Designing an antibody against the cwf23 J domain

A lone tryptophan sits among arginines and lysines on one helix of our target, the J domain of the Schizosaccharomyces pombe pre-mRNA-splicing factor cwf23. Here an antibody Fv modelled against that surface is altered one mutant at a time. The structures are computer predictions, and each outcome is calculated from the modelled interface rather than measured.

Target sequence: DYYELLGINEDAQDQEIHRAWRKTSLKYHPDKNPNDPKAAEKFHMLQLAYNALIDVQLRKAYDSER

Starting antibody: VH: QVQLQESGPGLVKPSQTLSLTCSFSGFSFTSDDEEVGWIRQPSGKGLEWLAHISVGDYTLYNPSLKSRLTISKDTSKNQVSLKITSVTAADTAVYFCAHSDLEISATDYWGQGTLVTVSS VL: DIQMTQSTSSLSASVGDRVTITCRASQSVSRFLNWYQQKPGKAVKLLIYYTSNLHSGVPSRFSGSGSGTDYTLTISSLQQEDFATYFCQQVPRPPWTFGQGTKLEIK

A model of the two together, with the target as the first chain:
């Protein structure tokens, strides 16, 4: 669940989505977590969640499938 | 009142390490919505973001410069520092320290900048 | 990296003019677009964040608009203190890149 990954409510607006992604992705950034496959996977999953939720059309598609 | 003040060497020789310090006041740097970072501007040119550091010591660097940059903070002194290794003339610029607020996703307060010249 | 282009590097205008400055992104920035004002010897000042929100203390003659890749900053009636260089910045994708700047000069 993309909302759970970012730690935000399902009704979050774009600025909250961006803010949450900035905070969570820094924690798992490859620069801080070299040679850590679990952190790399988490970072990738956070990128997917952000890309899906920050775009209006992709978010509509995601929300309708949940 | 938020203030940020850059301090640097003015003149650095090529191949040396450039060290910059930002002293700040008017915010406590205790919120995870706060970041302090560095932006530079070569003469007559645009702005280039370099790095920032958050309250939790999470750092992010411009990938084009990442191998040469180190950002750090000393919260007991209200300071953030930047080092740039192996400088060349291309690193000649005005260097700005700046505060960013994640609630508005913007860099809301900037220092006045300090000129660093890389010359033999 | 997202490239930010301000096609006009220098613009001449008179006090009282309506001025529009444009900014184009190489891909959509989802309205996460900020505007900054720079005067020589002074700290850079945030004017507008998230396309159209005025930062605290910014006069109402400044406004912003846009979506997708195309954004504008408008000064509805230019004042003497508005002669400066203006930069746009995108924030959805690091590295956070700026436009090259538009210098607003006295005609």
């Amino acid at each position: 669940d993309y909302y759970e990954l970012l730690g935000i409510n399902e009704d979050a607006q774009d600025q909250e989505i961006h803010r949450a992604w900035r905070k969570t992705s820094l924690k798992y950034h490859p620069d801080k977590n070299p040679n850590d496959p679990k952190a790399a996977e988490k970072f990738h999953m956070l990128q997917l969640a952000y890309n899906a939720l920050i775009d209006v059309q992709l978010r509509k598609a995601y929300d309708s499938e949940r | 009142q938020v203030q940020l003040q850059e301090s640097g060497p003015g003149l650095v020789k090529p191949s040396q390490t450039l060290s910059l310090t930002c002293s700040f006041s008017g915010f406590s740097f205790t919120s995870d919505d706060e970041e302090v970072g560095w932006i530079r501007q070569p003469s007559g040119k645009g702005l280039e973001w370099l790095a920032h550091i958050s309250v939790g010591d999470y750092t992010l660097y411009n990938p084009s410069l990442k191998s040469r940059l180190t950002i750090s903070k000393d919260t007991s002194k209200n300071q953030v520092s930047l080092k740039i290794t192996s400088v060349t003339a291309a690193d000649t610029a005005v260097y700005f320290c700046a505060h960013s607020d994640l609630e508005i996703s913007a860099t809301d307060y900037w220092g006045q900048g300090t000129l660093v010249t890389v010359s033999s | 990296d997202i490239q930010m282009t301000q096609s006009t590097s220098s613009l001449s205008a008179s006090v009282g003019d309506r001025v529009t400055i444009t900014c184009r992104a190489s891909q959509s920035v989802s309205r996460f677009l900020n505007w900054y004002q720079q005067k020589p010897g002074k700290a850079v000042k945030l004017l507008i964040y998230y396309t159209s929100n005025l930062h605290s203390g910014v006069p109402s003659r400044f406004s912003g608009s846009g979506s997708g890749t195309d954004y504008t900053l408008t000064i509805s009636s230019l004042q003497q203190e508005d002669f400066a260089t203006y930069f746009c910045q995108q924030v959805p994708r690091p590295p956070w890149t700026f436009g090259q700047g538009t210098k607003l000069e006295i005609k």

HC and LC mark the antibody's heavy and light chains, and residues with neither label belong to the target. Numbering runs sequentially along each chain. Every mutant is built from, and compared with, the best design so far: the incumbent.

With HC L102->F, the modelled interface deteriorates sharply. The leucine, in CDR-H3, rests against R22 and K23, whose long side chains offer greasy stems beneath their charged tips. A rigid ring may not fit there, though the mutant yields no reliable pose to confirm this.

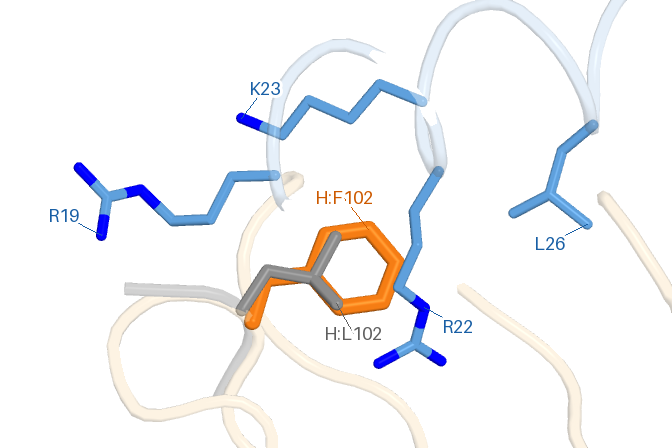
HC L102->F beside R19, R22, K23 and L26, with the old side chain in gray, the new one in orange and target residues in blue. Here and below, any dashes link polar atoms that lie close in one sampled model; some don't hold up in repeat predictions, and the text doesn't count them.

LC F32->K + LC W96->E is predicted to diminish binding greatly. The CDR-L1 phenylalanine covers D14, Q15, H18 and I54, while the CDR-L3 tryptophan lies against R22. With charges replacing both rings, the antibody cannot be placed confidently. Lost packing is a plausible cause, but neither mutation can be singled out.

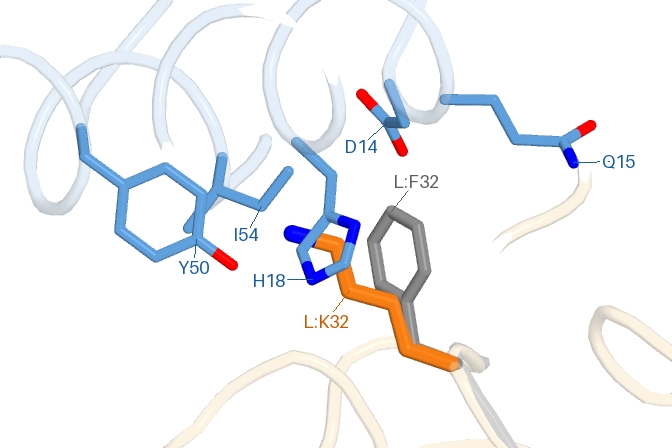
LC F32->K, overlaid on the incumbent's pose, with D14, Q15, H18, Y50 and I54.

HC D33->F + HC D57->Q makes the modelled interface much worse. In the incumbent, HC D33 of CDR-H1 forms salt bridges with R19 and K23, and HC D57 of CDR-H2 has a backbone hydrogen bond with K32. The mutant's pose is uncertain. Removing negative charge opposite such a basic surface probably hurts.

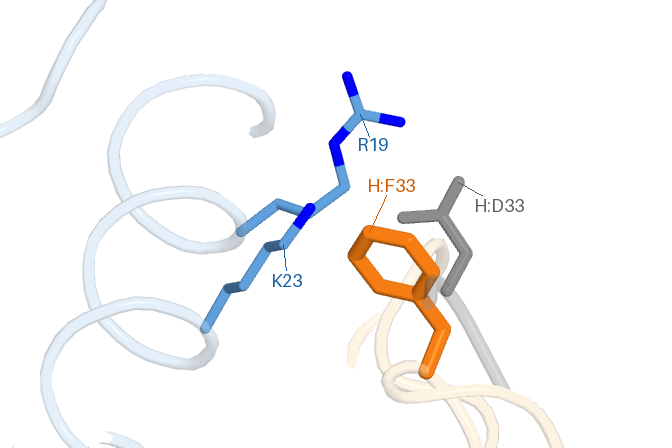
HC D33->F near R19 and K23.

Predicted binding diminishes with HC D32->Y. This CDR-H1 aspartate sits against K23 and pairs with its charge. Tyrosine cannot form that salt bridge, which may explain the result, although no dependable pose shows where its ring goes.

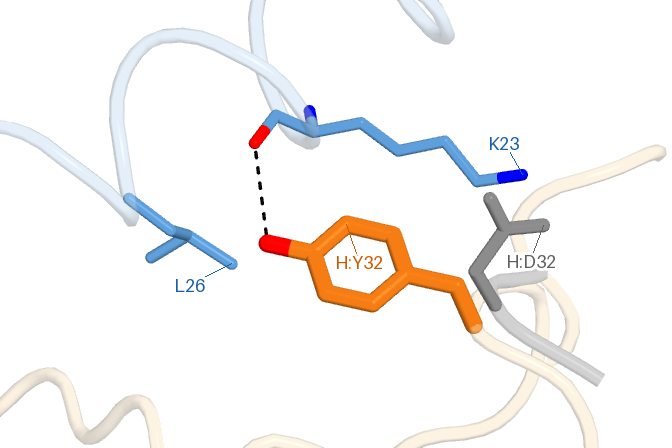
HC D32->Y alongside K23 and L26.

HC E103->K + LC S30->K improves the modelled interface and becomes the incumbent. In CDR-L1, the serine only grazed I54, whereas the lysine lies against it and forms a salt bridge with D55. In CDR-H3, the glutamate's packing against R19 gives way to faint lysine contacts with Q15 and R19. The longer reach toward I54 and D55 looks like the source of the gain, but the mutations are not tested separately.

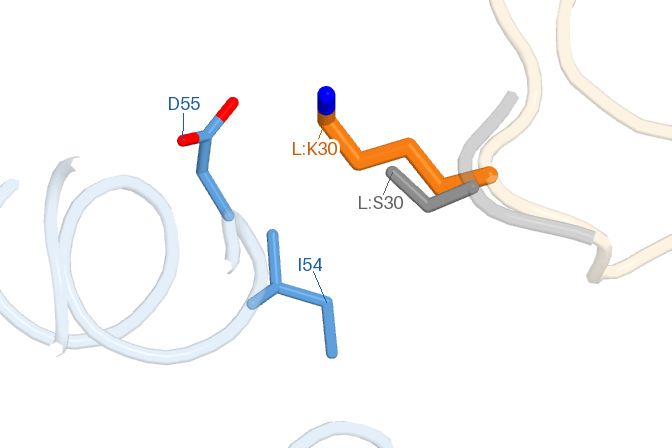
LC S30->K with I54 and D55.

LC P92->A is predicted to boost binding substantially, and it is carried forward. In the incumbent, this CDR-L3 proline merely brushes H18, W21 and the target's Y50. Alanine restores a backbone hydrogen bond to Y50 that the starting design had, and HC S105 gains a hydrogen bond to R22. Proline restricts backbone geometry, so replacing it may let the loop settle more comfortably.

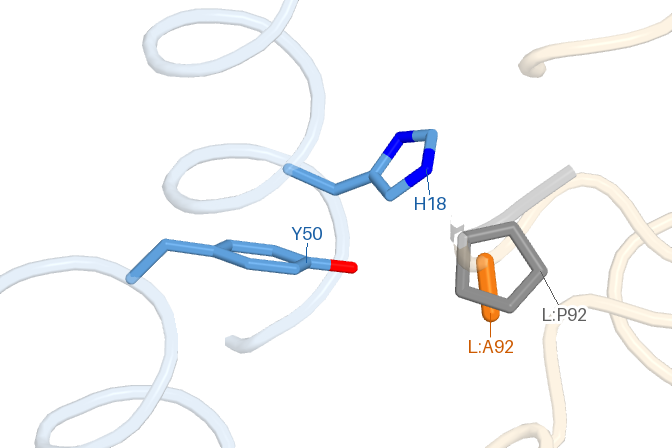
LC P92->A next to the target's H18 and Y50.

With LC K30->Y, the modelled interface improves, giving a new incumbent. The salt bridge to D55 goes, but tyrosine packs against both I54 and D55 and hydrogen-bonds to the latter. Elsewhere, framework residue HC K66 stops packing against D31. A broad ring with a polar tip seems to suit the I54 and D55 patch better than a positive charge does.

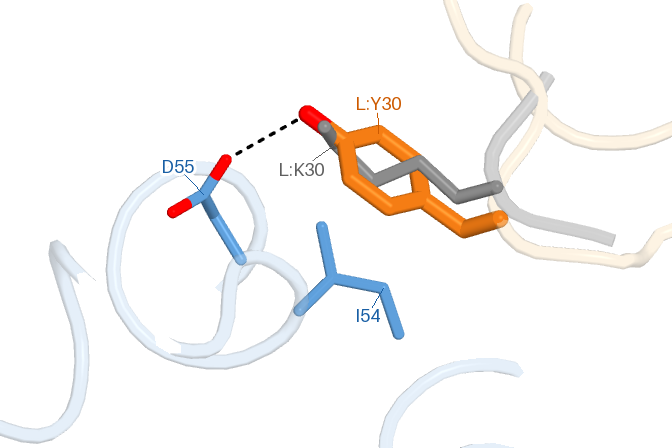
LC K30->Y beside I54 and D55.

HC E35->W sharply diminishes predicted binding. The CDR-H1 glutamate forms a salt bridge with R22, and the mutant has no trustworthy pose. Tryptophan both removes the charge and adds considerable bulk, and either could be responsible.

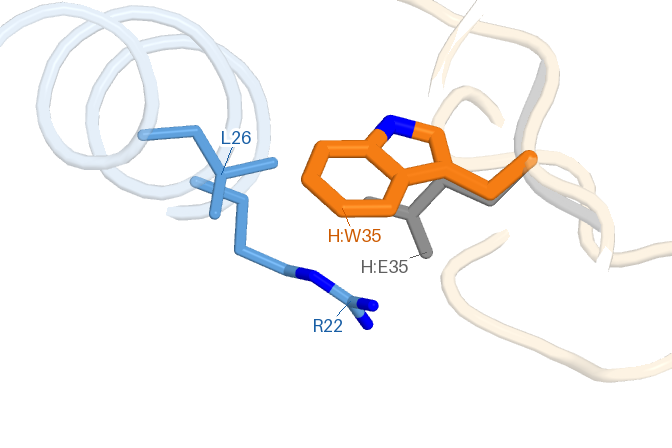
HC E35->W, overlaid on the incumbent's pose, with R22 and L26.

After HC D33->T + HC Y58->F, the modelled interface deteriorates severely. Threonine loses the salt bridges to R19 and K23 and finds no lasting contact, while HC S105 loses its bond to R22. In CDR-H2, phenylalanine lies against L26 and K27 just as tyrosine did. That points toward the missing aspartate, without ruling out a role for the tyrosine's hydroxyl.

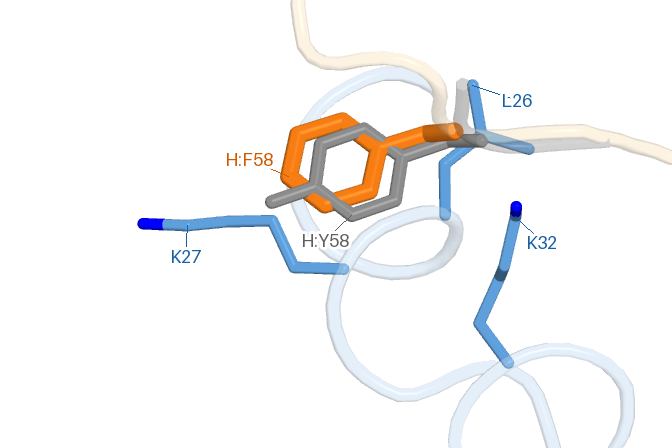
HC Y58->F near L26, K27 and K32.

HC Y58->V is predicted to diminish binding. Valine still touches L26 but no longer reaches K27, and the bond between HC S105 and R22 disappears. Being hydrophobic is apparently not enough here: the side chain also seems to need the length to span both target residues.

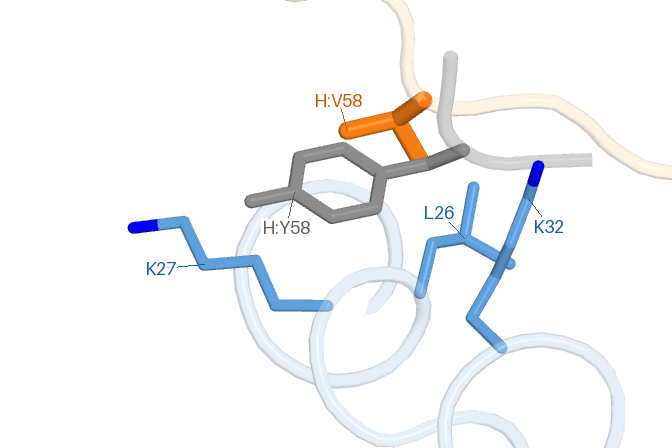
HC Y58->V with L26, K27 and K32.

The mutation HC S105->L causes the modelled interface to deteriorate. This CDR-H3 serine hydrogen-bonds to H18 and R22, whereas leucine only leans on H18. LC P94 also loses its packing against W21. A small hydroxyl probably fits between these polar side chains better than a larger hydrocarbon.

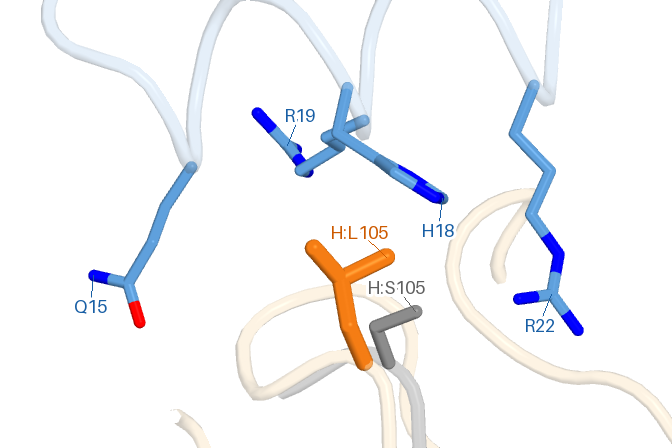
HC S105->L among Q15, H18, R19 and R22.

For HC Y58->F + LC F32->N, predicted binding falls steeply. The incumbent's tyrosine covers L26 and K27, and its phenylalanine covers D14, Q15, H18 and I54, but the mutant cannot be positioned reliably. HC F58 kept its packing in an earlier mutant, so suspicion falls on the small, polar asparagine, although that mutation is not isolated.

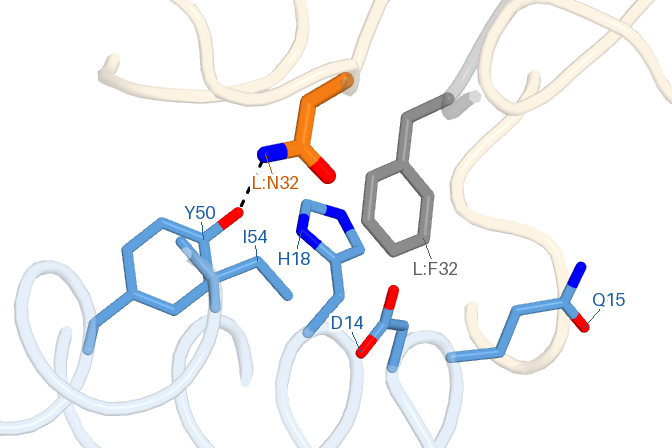
LC F32->N with the target's D14, Q15, H18, Y50 and I54.

With HC D33->A + LC R31->K, the modelled interface deteriorates. Alanine gives up the salt bridges to R19 and K23 without replacing them, and HC S105 lets go of R22. Neither arginine nor lysine at LC 31, in CDR-L1, engages the target consistently, so the lost acid is the likelier cause.

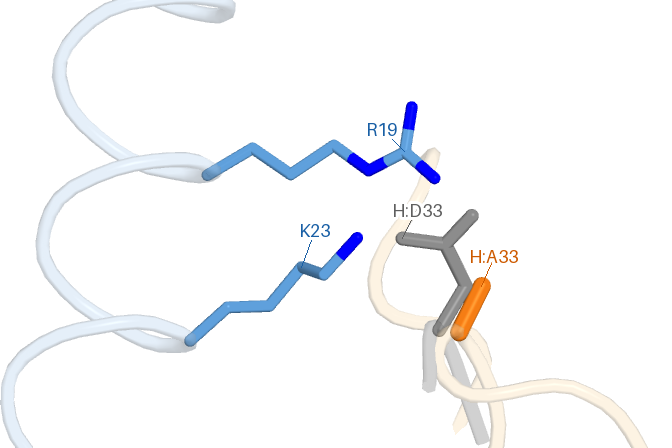
HC D33->A beside R19 and K23.

HC K103->E + LC W96->A leaves predicted binding about the same, and the incumbent stays. The restored glutamate packs against R19, which lysine only skimmed, while alanine abandons the tryptophan's contacts with W21 and R22. Elsewhere, LC R93 gains packing against the target's Y50, and HC S105 loses its bond to R22. Gains and losses may cancel, or neither position may matter much.

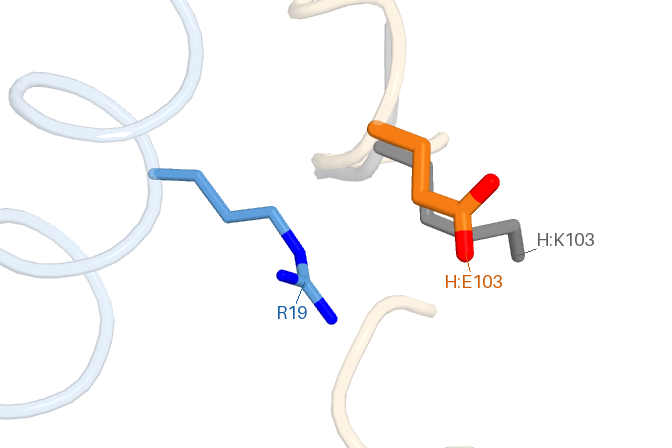
HC K103->E next to R19.

LC R31->H makes no appreciable difference to the modelled interface and is not kept. Neither side chain holds a steady contact with the target, which fits a position that tolerates change.

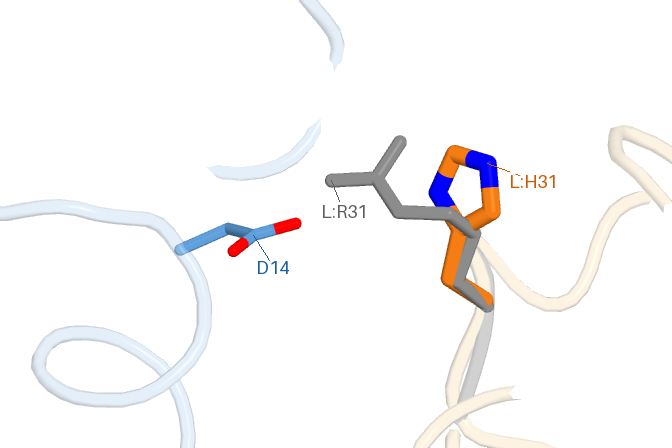
LC R31->H shown with D14.

Under LC A92->N, predicted binding holds roughly level, so alanine remains. Asparagine also hydrogen-bonds to the target's Y50. Meanwhile LC Y50 gains a hydrogen bond to D14, and LC P94 slips away from W21. Since two different residues serve about equally, the earlier gain here probably came from removing proline.

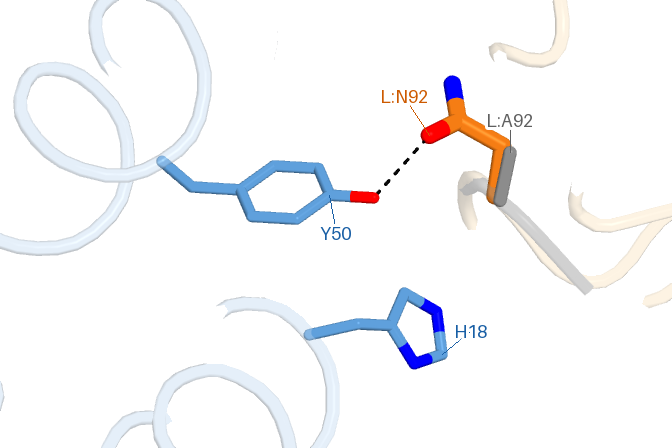
LC A92->N near the target's H18 and Y50.

HC L102->E + LC Y50->L is predicted to diminish binding markedly. Glutamate trades the leucine's packing against R22 and K23 for packing against R19 and R22, a salt bridge to R22 and a hydrogen bond to H18. In CDR-L2, the new leucine meets Q15 as tyrosine did. HC K103 gains a backbone hydrogen bond with Q15, and HC S105 loses its bond to R22. These contacts do not explain so large a drop. Burying a charge may be costly, or the tyrosine may matter more than it appears to.

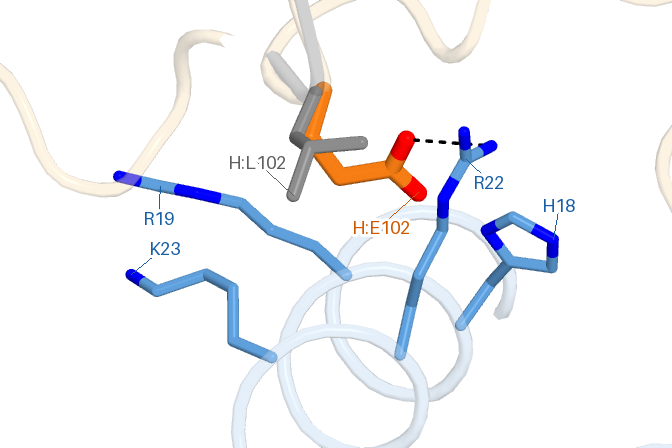
HC L102->E among H18, R19, R22 and K23.

The best design overall carries HC E103->K + LC S30->Y + LC P92->A. Its interface is predicted with confidence and is greatly improved over the starting model.

Final antibody: VH: QVQLQESGPGLVKPSQTLSLTCSFSGFSFTSDDEEVGWIRQPSGKGLEWLAHISVGDYTLYNPSLKSRLTISKDTSKNQVSLKITSVTAADTAVYFCAHSDLKISATDYWGQGTLVTVSS VL: DIQMTQSTSSLSASVGDRVTITCRASQSVYRFLNWYQQKPGKAVKLLIYYTSNLHSGVPSRFSGSGSGTDYTLTISSLQQEDFATYFCQQVARPPWTFGQGTKLEIK

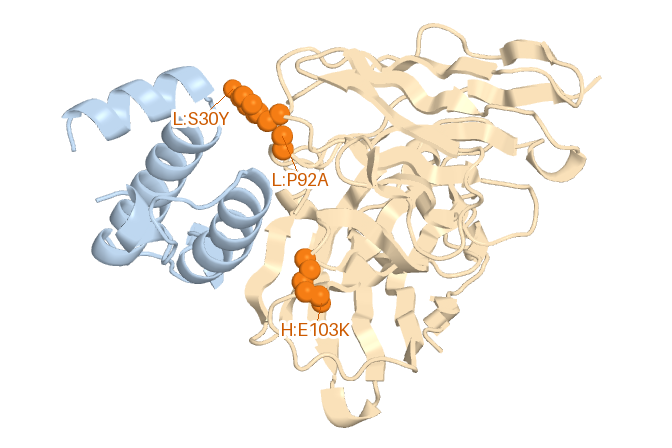
The final complex, with the target in pale blue, the antibody in pale orange and side chains that differ from the start as orange spheres.

Against this target, the predictions favor acids facing the basic helix: HC D32 at K23, HC D33 at R19 and K23, and HC E35 at R22. Beside them, they favor leucine at HC 102 against the stems of R22 and K23, a small hydrogen-bonding residue at HC 105, and a ring at HC 58 spanning L26 and K27.

On the light chain, they favor tyrosine at LC 30 against I54 and D55, and alanine or asparagine instead of proline at LC 92. The ring at LC 32 also looks worth keeping, though that evidence comes only from paired mutations. LC 31 appears tolerant, while the needs of HC 103 and LC 96 remain unsettled.

The changes to avoid in these models are replacing the CDR-H1 acids, shortening HC 58, and adding bulk at HC 102 or HC 105. Nor is another acid automatically welcome on this basic surface, since a mutant can gain a salt bridge and still be predicted to bind far less well.